Student: Our target is a PqqD family protein from Bacillaceae, and the binder is an antibody Fv. How does the starting design sit?

Target: MFNKKKERNLLELVPLLANHVELQMKDGGKGVLIVQRANWAERFSIRFLKQPSFRTIQMDEYGTYALSQMKNDATVADLANAMSAHFGEDAEPVLPRLTKFIQILESQEWLVWKDE

Starting design: VH: EVKLQESGPSLVKPSQTLSLTCSVTGDSVTSNFWSWIRQFPGNRLEYMGFVILGGYPYYNPSLKSRISITRDTSKNQYYLDLNSVTTEDTAVYYCANNFFDYWGQGTTVTVSS VL: DIELTQSPATLSVTPGNSVSISCRASQSLDPSLFDQNLFWYQQKSHESPRLLIKYASTLASGIPSRFSGSGSGTDFTLSINSVETEDLAVYFCQQDHKSLYTFGGGTKLEIK

Co-folded model of the target and the binder:
Amino acid sequence: MFNKKKERNLLELVPLLANHVELQMKDGGKGVLIVQRANWAERFSIRFLKQPSFRTIQMDEYGTYALSQMKNDATVADLANAMSAHFGEDAEPVLPRLTKFIQILESQEWLVWKDE
Amino acid sequence: EVKLQESGPSLVKPSQTLSLTCSVTGDSVTSNFWSWIRQFPGNRLEYMGFVILGGYPYYNPSLKSRISITRDTSKNQYYLDLNSVTTEDTAVYYCANNFFDYWGQGTTVTVSS
Amino acid sequence: DIELTQSPATLSVTPGNSVSISCRASQSLDPSLFDQNLFWYQQKSHESPRLLIKYASTLASGIPSRFSGSGSGTDFTLSINSVETEDLAVYFCQQDHKSLYTFGGGTKLEIK
């Protein structure tokens, strides 16, 4: 049975950081994602292996800026335009780089879609 | 489980257009990036291009004047067209997903008179 | 274009010993989520490539822990600890900088 789900235009979707994820800005336009640990294996690591209650993920300036612009119901298209305006040619090709980044975040459950 | 399967002619004459189909099962062609990669005799791999979720294609600059990647959402397929082929286009052609963790089996295409 | 140079072109190893395969990039590859820098693949005879390592050092799903990746900048290494006979294959590195993918020339691992 083939999938009848209607094609979704990624550019029209509004991405949001998941509730357990926070962006912290650092010097030089780079930031860190703070991801709270919640599953059983992570709780085990906190209790018995002395791991912190959160994970930190280092971000480059492009990822940091993209995440910082996820506000005011910005669509993926809005983020792409903001990236182009801010970085110019250095961000190109913006669309494939940005959408791949967003898919990685979604696959980690660090990003959700508004109205989903 | 995602599965990719290439299909098309195994023999193409010089100057013709090579046209291949990738059939996708286990995922929607609209929900991922879908790539074409080829492997020449002697094992060298070359990325050819991909189509992203909105249907926008992006090509290796070395192929940009000859390549077209399109999709058909109703058939859950995407396609490679390579124009004006020469014997140097003889290769195994693979389709693959965004992160290259799913590859088709590959289809051998020989360009010969 | 970023060129990737793999060395050696061929390795021969006795099962149980360890090997390292080098991949050198023509310019620096910074590891980040936005540019996913470097990947390693295994290709056995008559098979398509299989992803081993992503983001220079992250083991792909289902890959044995005897495989590991390391490196940054221009110099990257795939290591295989305690090589097994099933590891007979060609190994490729691949870079992802600005979504312009290139592959190394491959390293053939032979089992003695």

Tutor: Numbering runs sequentially along each chain. The Fv covers a helical stretch of the target: heavy-chain F33, F50, I52 and Y58 gather around P96, while light-chain L33 and F34 meet F101. Light-chain D35 and D96 form salt bridges with target R97 and K100, and the heavy chain also reaches the target's N-terminal segment. Every structure and outcome here is a model's prediction, with no experimental test behind it.

Student: What does light-chain S32→V do?

Tutor: Predicted binding is essentially unchanged. Valine still touches target D60 but cannot hydrogen-bond to it as serine does, suggesting that this bond is dispensable. The starting design remains the incumbent.

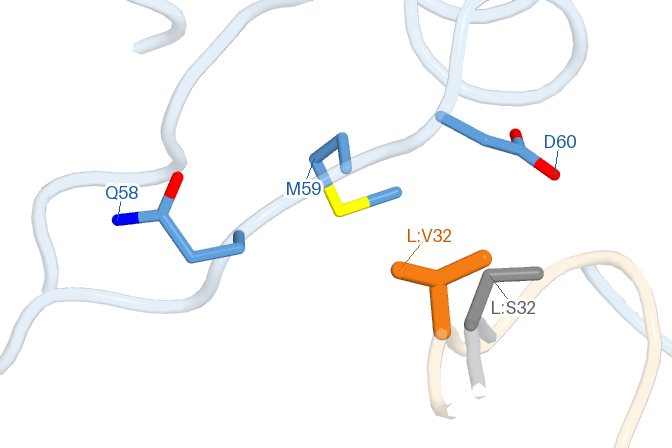
Light-chain S32→V near target D60, with the old side chain gray, the new one orange and target residues blue. The close-ups each come from a single predicted structure, whose polar contacts are dashed; the text follows the consensus of the predictions, so the two can differ.

Student: And heavy-chain S28→W / light-chain Y55→F?

Tutor: The pair is expected to help and becomes the incumbent. In CDR-H1, serine has no steady contact, whereas tryptophan lies against target K5 and E7 and hydrogen-bonds to the K5 backbone. In CDR-L2, phenylalanine settles against target I104, which tyrosine only grazes. Heavy-chain S31 also gains a bond to the target's R8 backbone. Either mutation could be responsible.

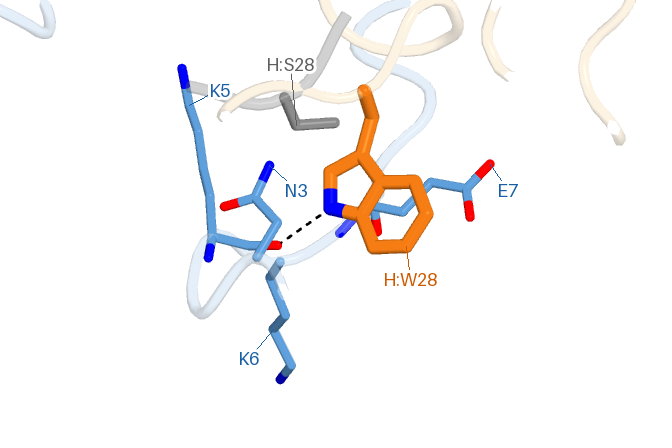
Heavy-chain S28→W beside target K5, K6 and E7.

Student: What about light-chain S99→F?

Tutor: Predicted binding is reduced, so serine stays. This CDR-L3 residue trades a hydrogen bond to target K100 for contact with P96, R97 and K100. Perhaps the bulky ring fits too awkwardly to repay the lost bond.

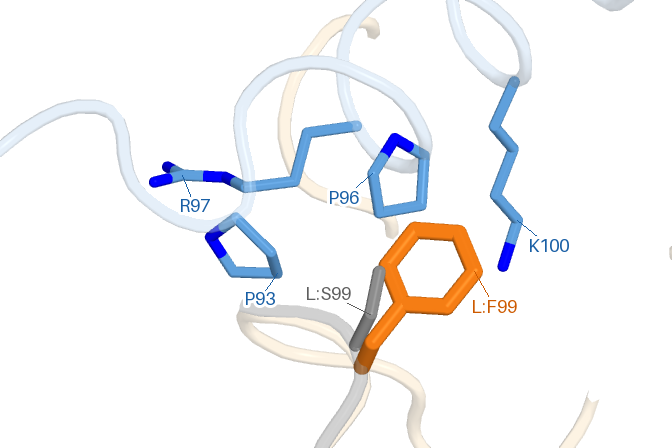
Light-chain S99→F with target P96, R97 and K100.

Student: How does light-chain K98→Y fare?

Tutor: It is far inferior by the score and is dropped. Tyrosine keeps the contact with target R97 and removes a close pairing of positive charges, which sounds favorable. The contacts do not explain the loss, though lysine may suit the wider surroundings, which include acidic target D90 and E92.

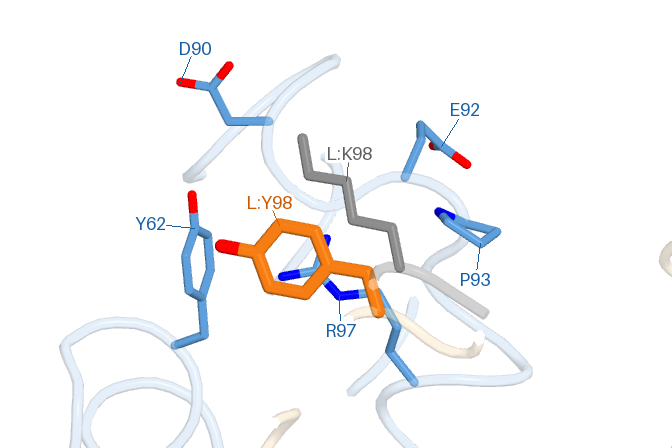
Light-chain K98→Y with target D90, E92 and R97.

Student: And heavy-chain Y58→W?

Tutor: The predicted effect is negative, and tyrosine is retained. In CDR-H2 it rests against target P93 and P96, while tryptophan merely brushes P93. Aromatic faces stack well on prolines, but the larger ring apparently cannot take the same position.

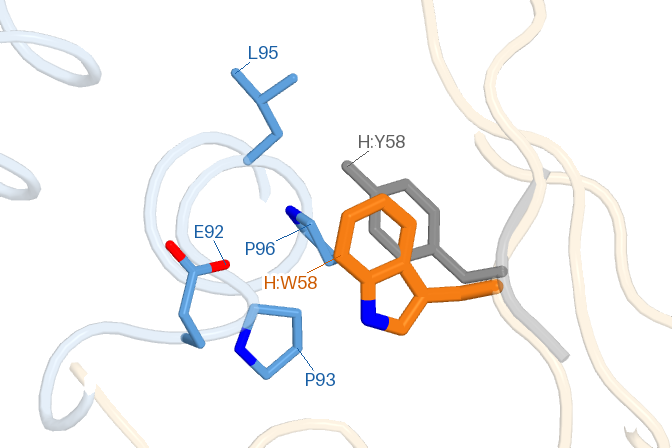
Heavy-chain Y58→W near target P93 and P96.

Student: What happens with heavy-chain G54→N / light-chain S99→V?

Tutor: Predicted binding is improved, and both are carried forward. Asparagine reaches target L11, where glycine has no lasting contact. Valine gives up serine's bond to target K100 but touches P93, P96, R97 and K100. Light-chain Y101 loses its K100 bond too, while light-chain F34 gains one through its backbone. Compact valine may fit where phenylalanine struggles, although its contribution cannot be separated from asparagine's.

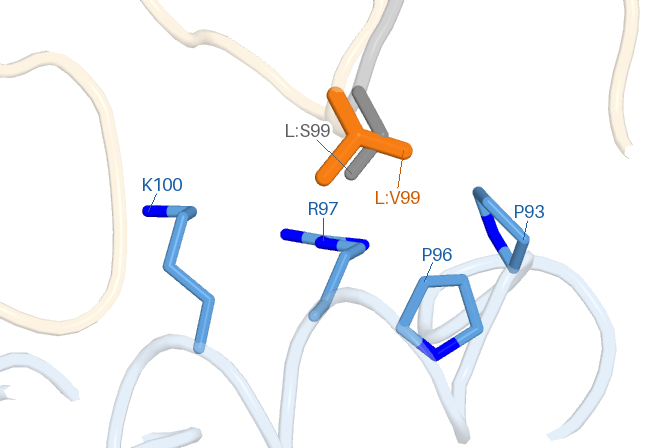
Light-chain S99→V among target P93, P96, R97 and K100.

Student: What about S31→A / F99→Y, both heavy-chain?

Tutor: Together they are expected to hurt, so the incumbent stands. Alanine lacks the hydroxyl that bonds to the target's R8 backbone. Tyrosine, in CDR-H3, keeps phenylalanine's contacts with target Q103 and I104 and bonds to the K100 backbone, while light-chain F34 loses its K100 bond. The new bond seemingly fails to cover the losses.

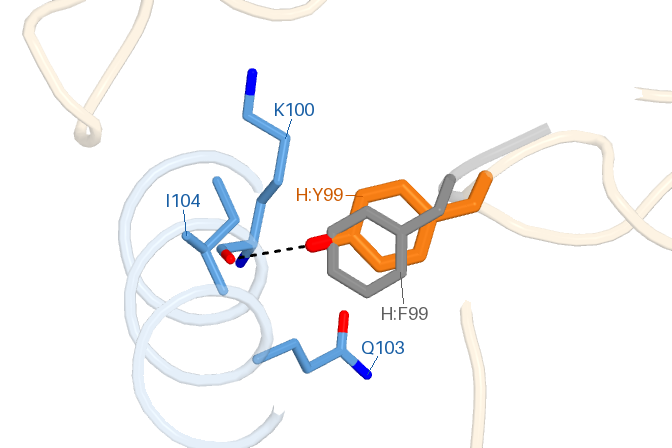
Heavy-chain F99→Y with target K100, Q103 and I104.

Student: And heavy-chain F33→T / light-chain L33→K?

Tutor: This variant is inferior by the score and is set aside. Threonine loses the ring's contacts with target P96 and T99. Lysine abandons leucine's place against target I57, F101 and W110, only skimming M59. Both remove hydrophobic packing, so either could account for the decline.

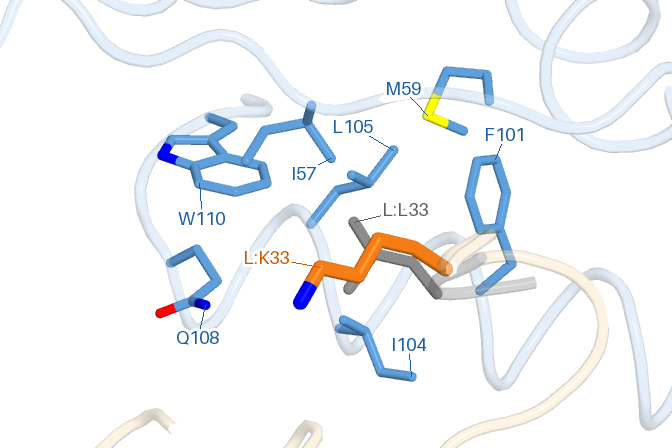
Light-chain L33→K near target I57, M59, F101 and W110.

Student: How about heavy-chain T30→V / light-chain Y101→F?

Tutor: Predicted binding is reduced, and neither is kept. Each removes a hydroxyl. Valine touches target E7 without threonine's hydrogen bond, and phenylalanine loses tyrosine's faint contact with target K100. The E7 bond is a plausible cause, but no variant isolates it.

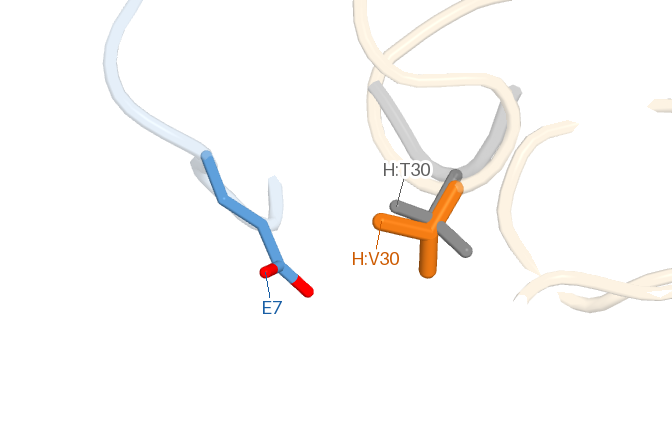
Heavy-chain T30→V beside target E7.

Student: What does light-chain F34→Y do?

Tutor: The predicted effect is about neutral, so phenylalanine stays. Both rings nestle among target Y62, G63, M83, R97 and F101, and tyrosine also touches L98. The added hydroxyl finds no evident partner, suggesting that the ring does the work.

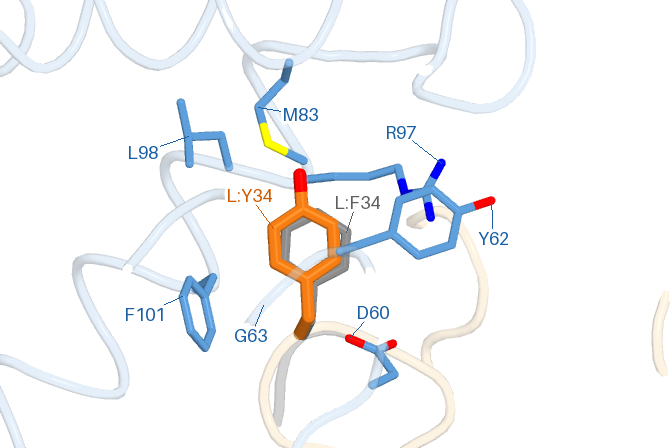
Light-chain F34→Y among target Y62, M83, R97, L98 and F101.

Student: And S32→D / L33→V in the light chain?

Tutor: They are expected to hurt, leaving the incumbent in place. Aspartate replaces a hydrogen bond to target D60 with a like charge beside it. The shorter valine keeps target F101 but loses I57 and W110. Since S32→V is tolerated, repulsion or lost packing seems likelier to matter than the missing bond.

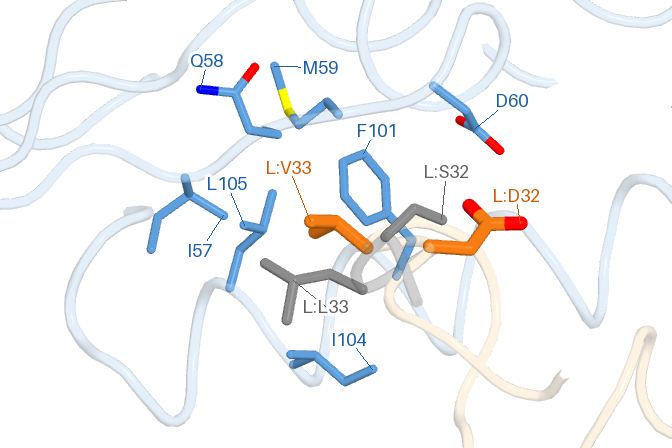
Light-chain S32→D / L33→V near target I57, D60 and F101.

Student: What about heavy-chain Y58→W / light-chain D96→Y?

Tutor: The predicted effect is strongly negative, and both are discarded. Tryptophan loses the contacts with target P93 and P96. Tyrosine still touches target K100 but cannot form aspartate's salt bridge. Y58→W is already unfavorable alone in an earlier background, so the steeper fall suggests that the bridge matters too.

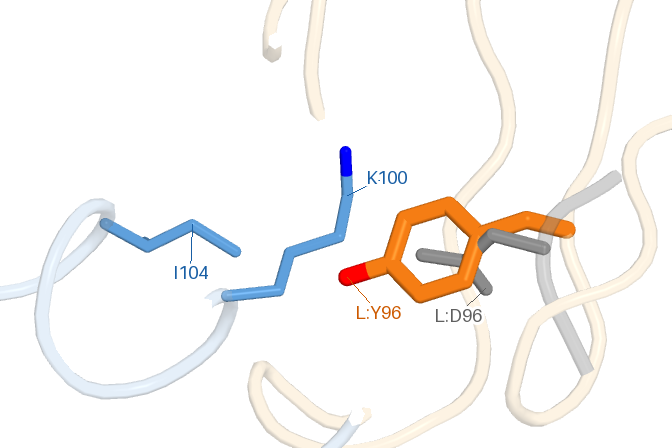
Light-chain D96→Y near target K100 and I104.

Student: And heavy-chain N54→Y?

Tutor: Predicted binding is roughly unchanged, and asparagine remains. Tyrosine keeps target L11 and adds hydrogen bonds to N9 and E12. Such bonds may gain little if they merely replace bonds to water.

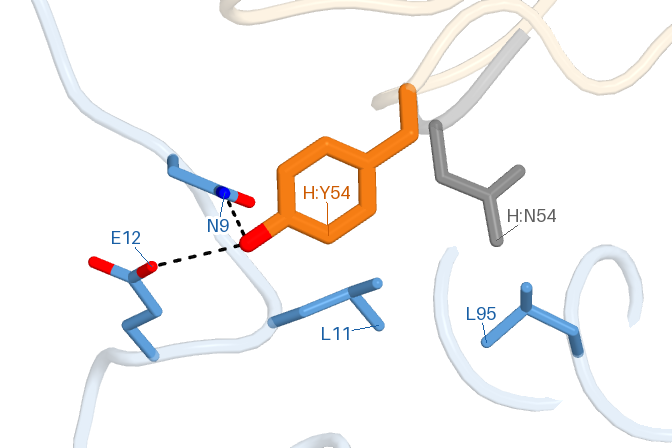
Heavy-chain N54→Y with target N9, L11 and E12.

Student: How does heavy-chain W28→S / light-chain K98→R fare?

Tutor: It is inferior by the score, so the incumbent holds. Going back to serine loses tryptophan's contacts with target K5 and most of its hold on E7, and heavy-chain D27 loses its salt bridge to K5. Arginine stays beside target R97 and adds a bond to the D90 backbone. The weakened N-terminal contacts are a reasonable suspect, but arginine's own effect is unknown.

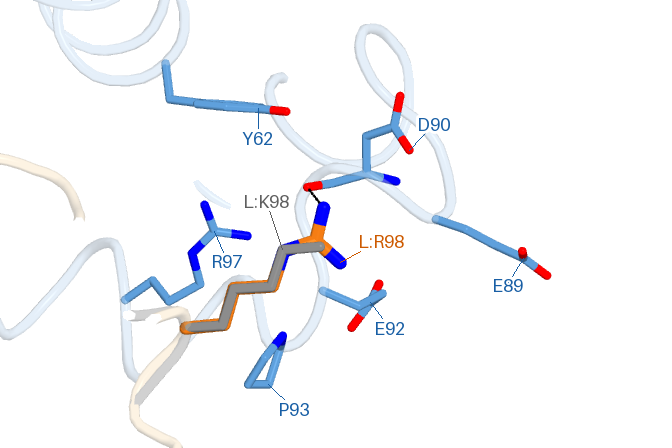
Light-chain K98→R with target D90 and R97.

Student: What about heavy-chain I52→F?

Tutor: Predicted binding is improved, and the mutation is adopted. In the incumbent, isoleucine touches only target L95, whereas phenylalanine spans L11, L95, P96 and T99. The ring probably fills a largely hydrophobic space between the N-terminal segment and the helix, outweighing the loss of light-chain F34's backbone bond to target K100.

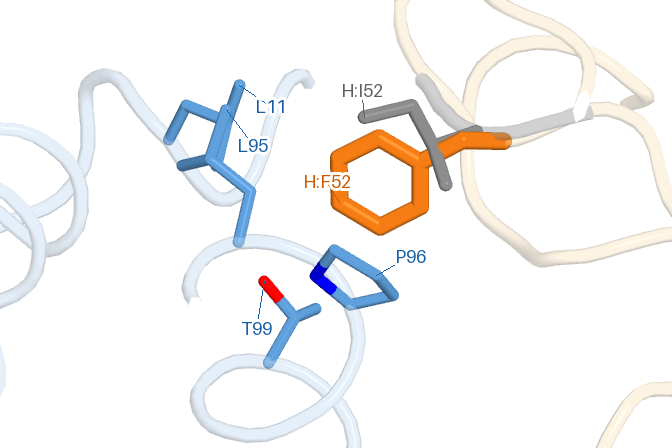
Heavy-chain I52→F among target L11, L95, P96 and T99.

Student: Which design comes out best overall?

Tutor: The one carrying heavy-chain S28→W / I52→F / G54→N and light-chain Y55→F / S99→V. Its predicted binding is greatly improved over the start, and its interface is modelled with confidence.

Final design: VH: EVKLQESGPSLVKPSQTLSLTCSVTGDWVTSNFWSWIRQFPGNRLEYMGFVFLNGYPYYNPSLKSRISITRDTSKNQYYLDLNSVTTEDTAVYYCANNFFDYWGQGTTVTVSS VL: DIELTQSPATLSVTPGNSVSISCRASQSLDPSLFDQNLFWYQQKSHESPRLLIKFASTLASGIPSRFSGSGSGTDFTLSINSVETEDLAVYFCQQDHKVLYTFGGGTKLEIK

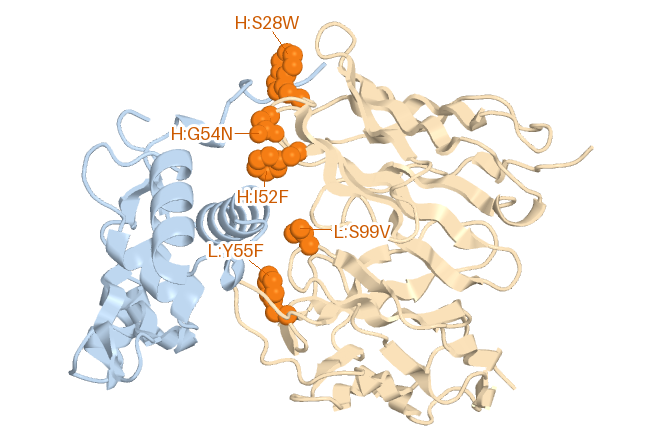
The whole final complex, with the target pale blue, the binder pale orange and side chains that differ from the start as orange spheres.

Student: So what does this target want from a binder?

Tutor: The predictions favor well-fitted hydrophobic cover along its helix. Heavy-chain F52 has the clearest support, with heavy-chain F33 and Y58 joining it around target P96. On the light chain, they favor leucine at 33 and an aromatic ring at 34 around target F101, and the best design adds F55 against target I104 and a compact V99 by the prolines.

They also favor keeping light-chain D96 opposite target K100, and a lysine at light-chain 98 despite neighboring target R97. At the target's N-terminal segment, heavy-chain W28 and the hydroxyls of T30 and S31 look useful, though that evidence comes only from paired mutations.

The changes to avoid are tryptophan at heavy-chain 58, phenylalanine at light-chain 99 and especially tyrosine at light-chain 98. Shrinking or charging the hydrophobic contacts, or placing an acid beside target D60, also looks unfavorable, and extra hydrogen bonds alone do not ensure better predicted binding.